Mutating a minibinder against a Methylobacterium response regulator

The binder covers a surface of a Methylobacterium response regulator where helices flank an exposed loop, mixing nonpolar side chains with arginines. The binder itself is a helical minibinder of 65 residues. All structures and binding effects here come from computation, not experiment.

Target sequence: MPDSSVLVVDDHPVILRACGMVFEEAHAAVYCASDVEEGYRCFVANRPAVVVADLTYRDGSLSGLALIARIRALAPEARILVFSMHDDPTVVARALAAGATGYLLKDTTTSDLLAAFHRVRAGMLSIDHRLAIARREAMPHRFRQDIRQDTRHHTRSLS

Starting binder: MDKDELKELLKNGDEETKVWFLYFILYKLEKKRKKNGGKDVDYLTKEEQKEVIKDFLEFMKEEKQ

Predicted complex (target, then binder):
């Protein structure tokens, strides 16, 4: 099994310190970067098992999306967990399309962060369930029609 | 294969295409939640991911026709 290692990319020093403490306590080797260029260089140099990356950096741009895409282009099997304040479905969809392996909202606990890390490290698609809750009623009409057909078959069975 | 087709579709696709892929993921998670007694589910296994990708690609083929 590969060594447990994580690269945390975030321009908020408090986040880097908090994640560093969480992952060090979990016995992972931790690398930190405070911007996307440092993050990419650090990925190339260290090839961590998981990248934990914010999407928004100092200029307000979503430059984390470009970082994800660069990492994925270099390393097709890279394990990338987005750790973000953004719950907008367009932003979430763009991150997954860029190659993220998971998406976790920052308003979370240490245990949820570690659980997401372990899922992503194992190759699972890890999606904060709060994103599913927020989007149930926002689903497109075509998708809702498919759900309705599924429930029609279910309701035929007797009661 | 399906992963390569997915990558190309998402890379070349508009925002609506990417949002559709997200909704296929969320739909699968909701089905798992129902099977799990209503308890929240935060992940898809590798096999479940393959199922989502297959379903999404079939959906996109029908939309293009």
């Amino acid at each position: 099994m590969p060594d447990s290692s994580v690269l945390v990319v975030d321009d908020h020093p408090v986040i880097l310190r908090a994640c560093g403490m969480v992952f060090e306590e979990a016995h992972a080797a931790v690398y930190c970067a405070s911007d996307v260029e440092e993050g990419y260089r650090c990925f190339v140099a260290n090839r961590p098992a998981v990248v934990v990356a914010d999407l928004t950096y100092r200029d307000g741009s979503l430059s984390g999306l470009a970082l994800i895409a660069r990492i994925r282009a270099l390393a097709p099997e890279a394990r990338i967990l987005v750790f973000s304040m953004h719950d907008d479905p367009t932003v979430v969809a763009r991150a997954l399309a860029a190659g993220a392996t998971g998406y976790l909202l920052k308003d979370t606990t240490t245990s949820d962060l570690l659980a997401a890390f372990h899922r992503v490290r194992a190759g699972m698609l890890s999606i904060d369930h709060r994103l599913a809750i927020a989007r149930r009623e926002a689903m497109p009409h075509r998708f809702r029609q498919d759900i309705r057909q599924d429930t029609r078959h279910h309701t035929r069975s007797l009661s | 294969m399906d992963k390569d087709e997915l990558k190309e579709l998402l890379k070349n696709g508009d925002e609506e295409t990417k949002v559709w892929f997200l909704y296929f993921i969320l739909y699968k998670l909701e089905k798992k939640r129902k099977k799990n007694g209503g308890k929240d589910v935060d992940y898809l296994t590798k096999e479940e991911q393959k199922e989502v990708i297959k379903d999404f690609l079939e959906f996109m083929k029908e939309e293009k026709q």

Each variant is made from the running best, initially this starting binder, and compared with it. Residues belong to the binder unless marked as the target's.

1. Q: In helix 2, I25 rests on target L125, and E30 forms a salt bridge with target R136. What do I25M and E30Q do?

A: Predicted binding is far weaker, and the binder cannot be placed reliably. Losing the charge pair or reshaping the nonpolar contact could each be responsible.

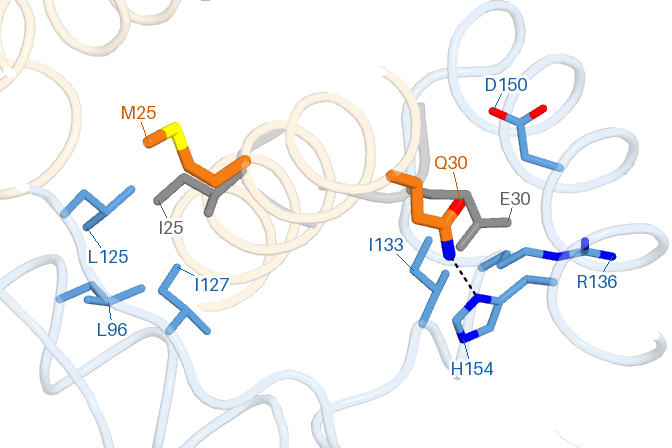
I25M and E30Q near target L96, L125, I127 and R136, with old side chains gray, new ones orange and target residues blue. In every panel, a dashed line is a polar contact in that particular model; the description keeps to bonds found in a majority of the models.

2. Q: Loop residue L44 touches target L125 and shares a backbone hydrogen bond with it, while E63 in helix 3 pairs with target R142. How do L44V and E63I fare?

A: The variant ranks lower. V44 keeps both interactions and D42 gains contact with target I127, but I63 has no steady partner. The lost salt bridge or valine's shorter reach may explain the cost.

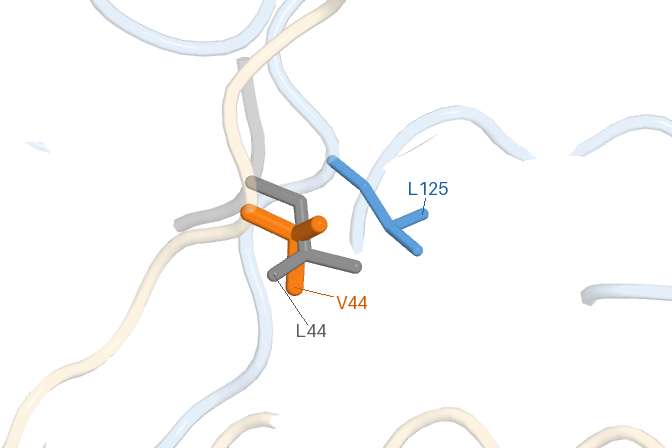
L44V beside target L125.

3. Q: I25 and L44 both lean on target L125. What follows from I25V and L44S?

A: A large predicted loss follows, with no dependable binding geometry. Both side chains shrink and serine is polar, so target L125 probably loses nonpolar cover.

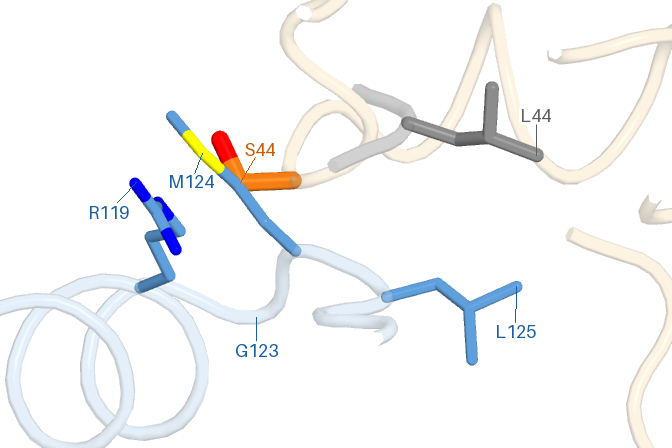
L44S, overlaid on the earlier pose, near target R119, G123, M124 and L125.

4. Q: In helix 2, W20 contacts target P140, R142 and F143, and Y27 contacts target F143 and I147. What happens with W20D and Y27D?

A: Predicted affinity increases, and both mutations enter the running best. D20 forms a salt bridge with target R142, while D27 has no steady contact. The aromatic contacts appear dispensable, and negative charge may suit this arginine-rich region.

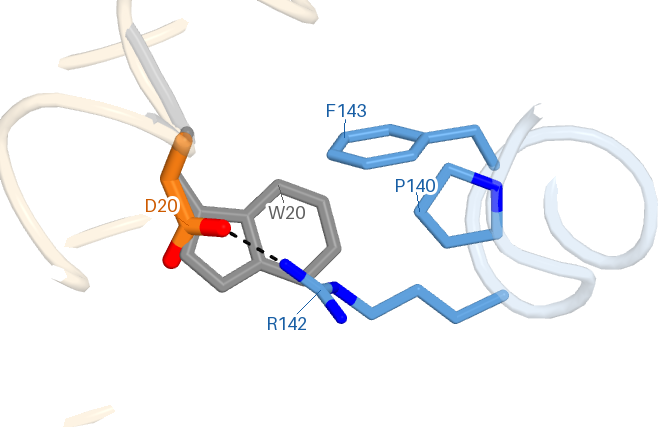
W20D beside target P140, R142 and F143.

5. Q: Also in helix 2, L22 sits against target P89, V92 and A93, and L29 against target I127. What is the effect of L22V and L29K?

A: The variant ranks far lower and has no trustworthy pose. Shortening one leucine and swapping the other for a charged residue probably disrupts the helix's nonpolar face.

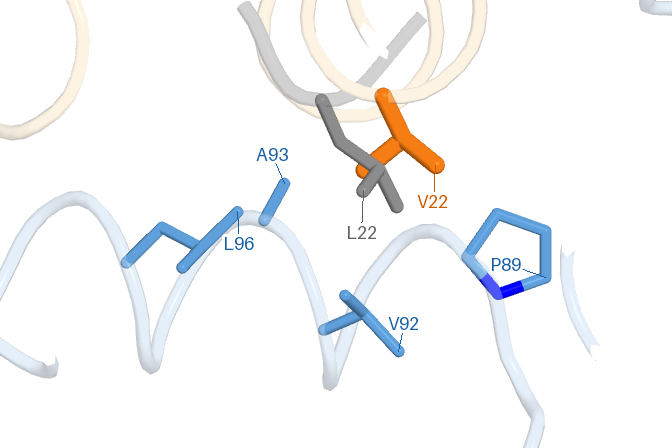
L22V among target P89, V92, A93 and L96.

6. Q: K18 in helix 2 lies along target A93 and A97, and E30 pairs with target R136. How do K18I and E30W compare?

A: Predicted affinity decreases sharply. The new side chains touch the same partners, but the salt bridge to target R136 disappears, as does the one from E15 to target R94. Contact alone seems a poor substitute for these charge pairs.

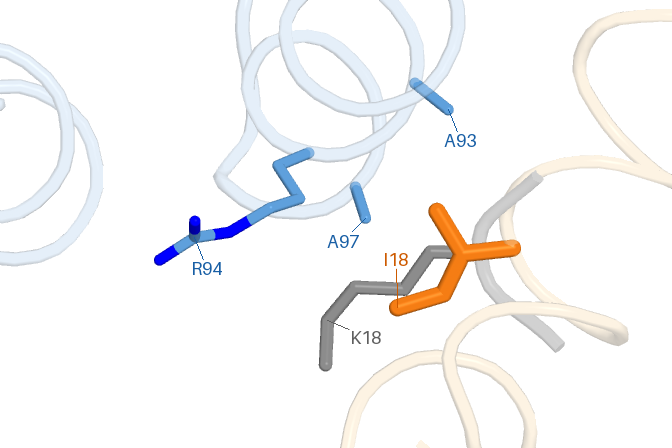
K18I beside target A93, R94 and A97.

7. Q: Loop residue Y43 lies against target R119 and M124, while E51 in helix 3 has no steady target contact. What do Y43L and E51P bring?

A: They bring a large predicted loss and leave the binder's placement uncertain. Removing the ring may loosen the loop's fit, and proline may distort helix 3.

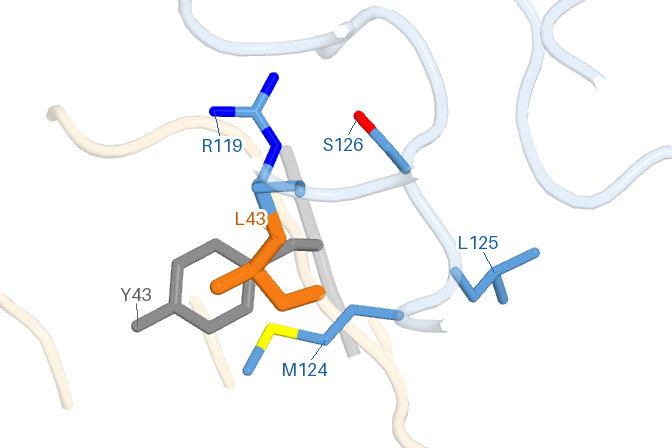
Y43L near target R119, M124, L125 and S126.

8. Q: D20 pairs with target R142, while K35, also in helix 2, has no regular target partner. What about D20K and K35E?

A: Predicted binding is stronger, making this the running best. Neither new residue holds a steady contact, but the pose shifts: D27 gains a salt bridge with target R135, and D42 nears the like-charged target D128. The benefit may be indirect, and neither mutation can be credited alone.

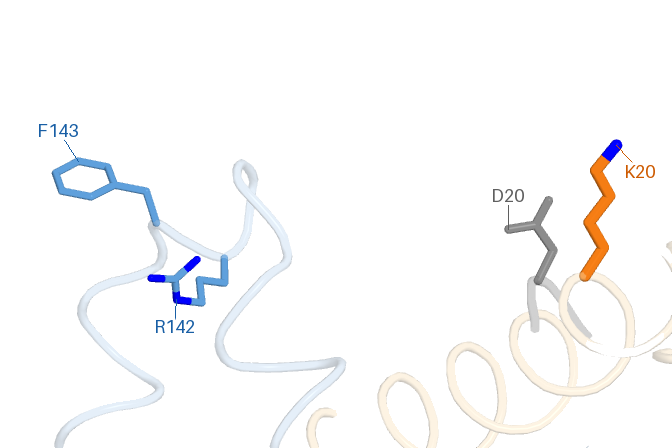
D20K near target R142 and F143.

9. Q: In the loop, D40 touches target H129, and L44 holds target L125. How does the design respond to D40G and L44Y?

A: It ranks far lower, and no convincing complex emerges. Glycine may make the loop too flexible, or tyrosine may fit poorly in leucine's place.

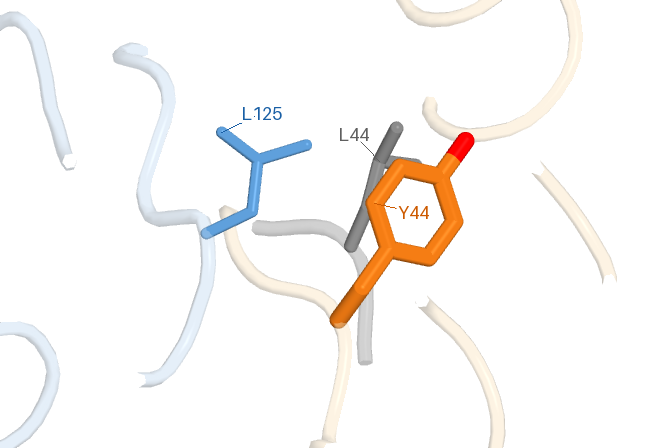
L44Y beside target L125.

10. Q: R33 in helix 2 sits near the like-charged target R136, and D40 meets target H129. What do R33Y and D40P do?

A: Predicted binding is much weaker. P40 keeps its contact, Y33 finds no steady partner, and the pose shifts, bringing Y23 against target M139. These contacts do not explain the loss.

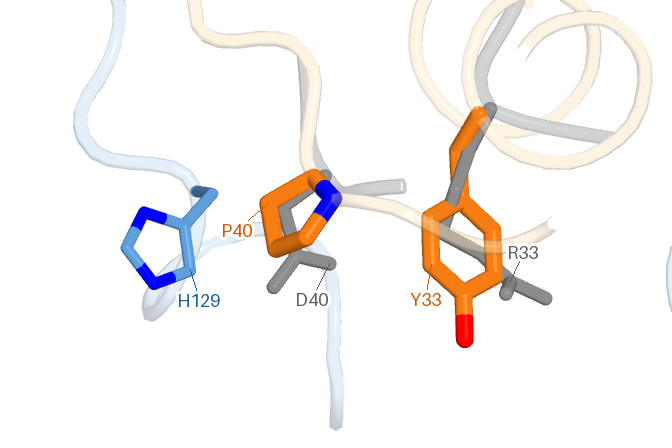
D40P and R33Y with target H129, the old binder overlaid on the new pose.

11. Q: R33 is near target R136, while K46 in helix 3 touches target G123 and lies close to target R79. What results from R33D and K46Q?

A: A predicted loss results. D33 makes no steady contact, Q46 only grazes target R79, A122 and G123, and E15 trades its packing against target R94 for target T90. Relieving the apparent repulsions may count for less than the altered fit.

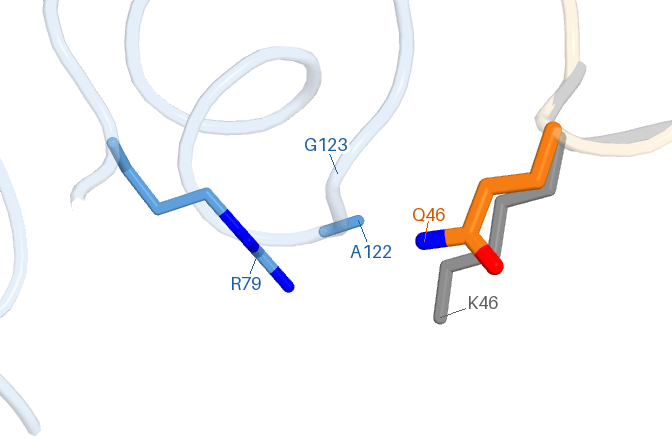
K46Q near target R79, A122 and G123, the old binder overlaid on the new pose.

12. Q: L26 in helix 2 nestles among target L131, A132 and R135, and R33 neighbors target R136. How do L26I and R33V fare?

A: Predicted affinity decreases greatly. The pose shifts, I26 misses target L131, V33 has no steady contact, and V19 leaves target A93. Both new residues branch close to the backbone, which may suit this helix poorly.

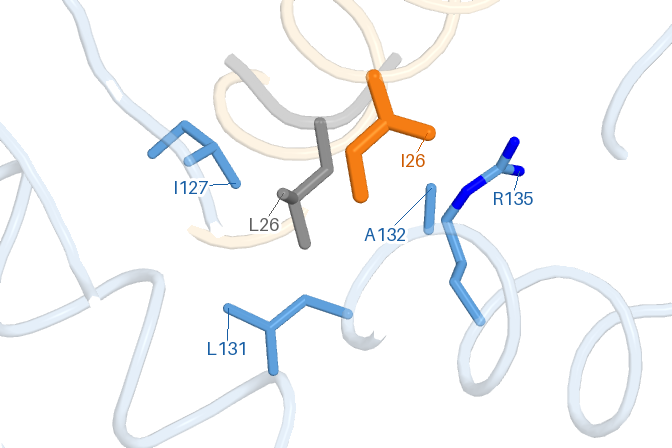
L26I among target I127, L131, A132 and R135.

13. Q: I25 contacts target L125, and D40 contacts target H129. What happens when I25V and D40P are combined?

A: Predicted binding is about the same, and the running best stays. Both contacts persist. This tolerance suggests that L44S and R33Y drove the losses in variants 3 and 10, though neither was tried alone.

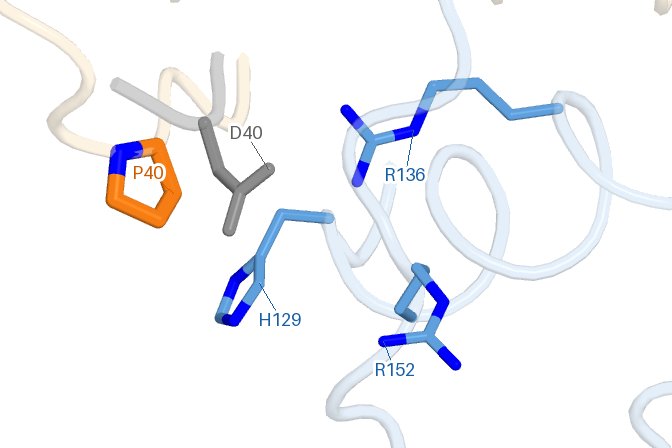
D40P near target H129, R136 and R152.

14. Q: L10 in helix 1 touches target A97, and L22 covers target P89, V92 and A93. What follows from L10I and L22G?

A: The variant ranks much lower. Both new residues merely brush the target, and in the shifted pose K18 loses target A93 and R94, while L26 loses target A132. Removing the L22 side chain plausibly unseats helix 2.

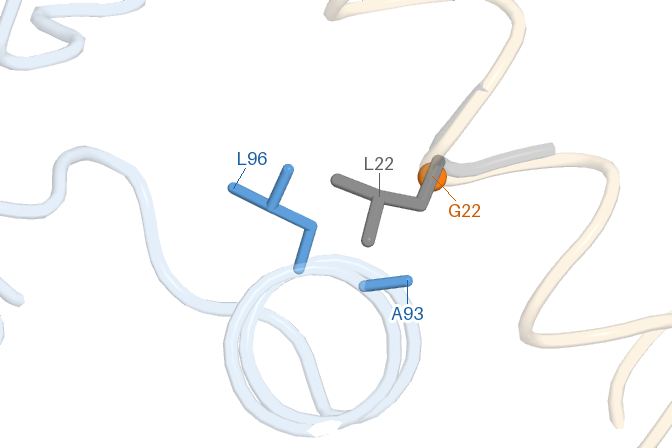
L22G near target A93 and L96, the old binder overlaid on the new pose.

15. Q: L22 occupies that same patch, while loop residue G38 has no steady target contact. What is the effect of L22I and G38S?

A: The predicted loss is large, with no reliable pose. The patch may need leucine's particular shape, or the loop may need a backbone turn that favors glycine.

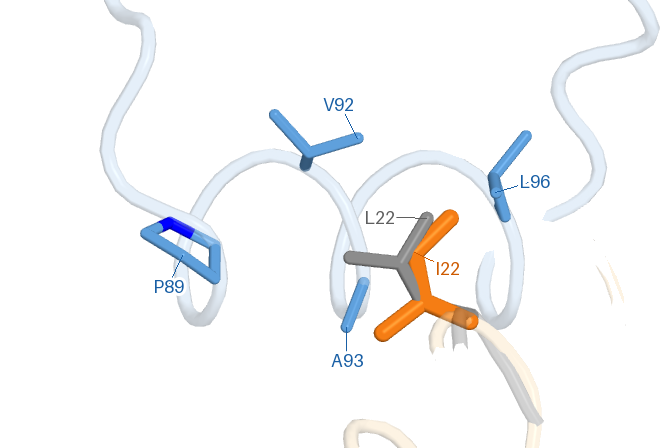
L22I, overlaid on the earlier pose, among target P89, V92, A93 and L96.

16. Q: I25 rests on target L125, and D27 pairs with target R135. How do I25K and D27Y compare?

A: Predicted binding is far weaker, and the binder's position is unresolved. A charge against a nonpolar leucine and the removal of a salt bridge are both likely costs.

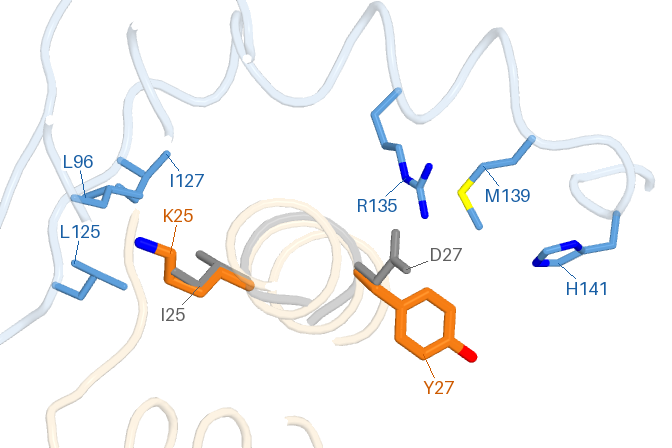
D27Y and I25K, overlaid on the earlier pose, near target L96, L125, I127 and R135.

17. Q: Y23 in helix 2 lies against target R135, and Y43 against target R119 and M124. What do Y23R and Y43F do?

A: Predicted affinity decreases. F43 keeps both contacts, but R23 puts positive charge beside target R135, while V19 loses target A93 and L26 loses target L131. Repulsion is a plausible cause, though the missing hydroxyl at 43 could contribute.

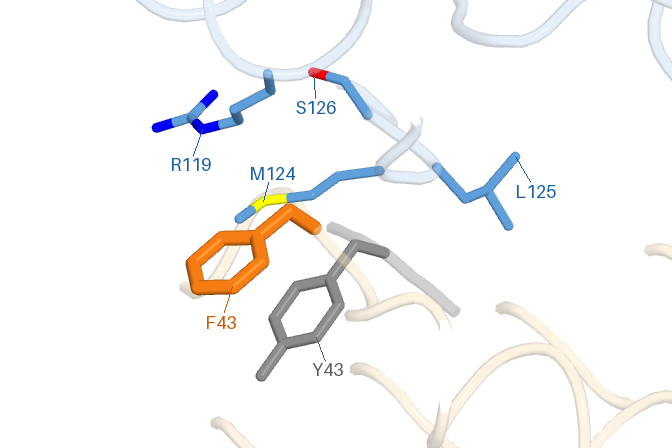
Y43F near target R119, M124, L125 and S126.

18. Q: I25 meets target L125, and Y43 spans target R119 and M124. What about I25L and Y43T?

A: This variant ranks far lower. L25 additionally reaches target I127, and T43 hydrogen bonds to the backbone of target L125 but loses target M124. Q49 also loses its hydrogen bond to target G123. The new contacts apparently cannot make up for those lost.

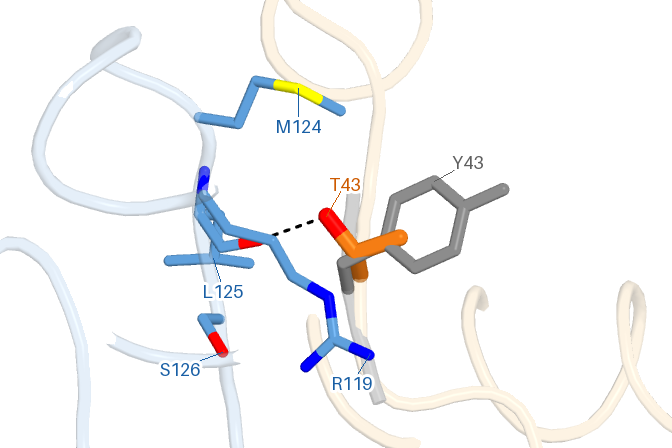
Y43T near target R119, M124, L125 and S126.

19. Q: K34 in helix 2 has no steady target contact, while L44 holds target L125. How do K34Y and L44F fare?

A: Predicted binding is much weaker. Y34 finds no partner and F44 keeps leucine's interactions, but E15 loses its salt bridge with target R94 and V19 leaves target A93. The bulkier ring may disturb the wider fit, though the local contacts show no clear cause.

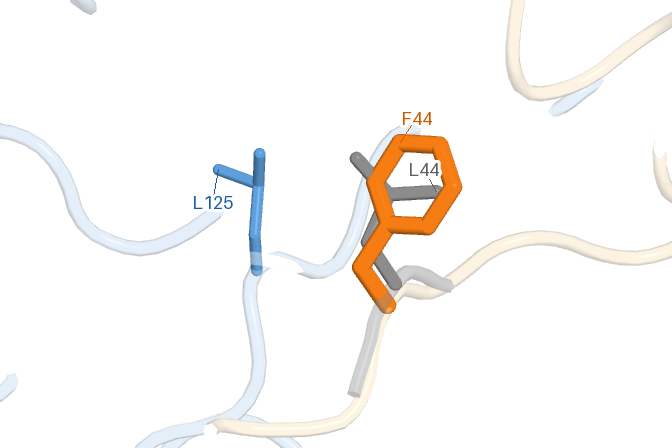
L44F beside target L125.

The overall best is variant 8, which carries W20K, Y27D and K35E relative to the start. It ranks higher than the starting binder, and its interface is predicted with confidence.

Final binder: MDKDELKELLKNGDEETKVKFLYFILDKLEKKRKENGGKDVDYLTKEEQKEVIKDFLEFMKEEKQ

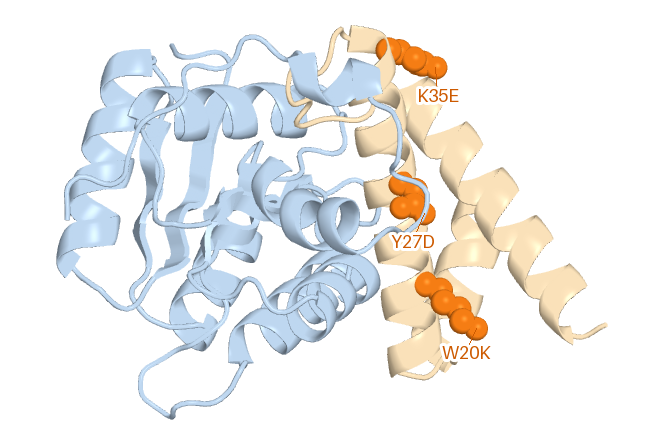
The whole final complex, with the target pale blue, the binder pale orange and the side chains of W20K, Y27D and K35E as orange spheres.

The predictions favor a nonpolar face on helix 2: L22 against target P89, V92 and A93, isoleucine or valine at 25 against target L125, L26 against target L131 and A132, and L29 against target I127. Around it, they favor acidic E15, D27 and E30, paired with target R94, R135 and R136 respectively. In the favored loop, D42 and L44 form backbone hydrogen bonds with target I127 and L125, D42 pairs with target R119, and an aromatic residue at 43 covers target R119 and M124. Aromatics at 20 and 27 appear unnecessary.

Because mutations came in pairs, preferences at single positions remain inferences. Still, the predictions argue against replacing L22 or L44 even with similar residues, putting charge on the nonpolar face, removing the acid at 30, or placing a positive residue at 23. They also favor keeping R33, despite its like-charged neighbor on the target.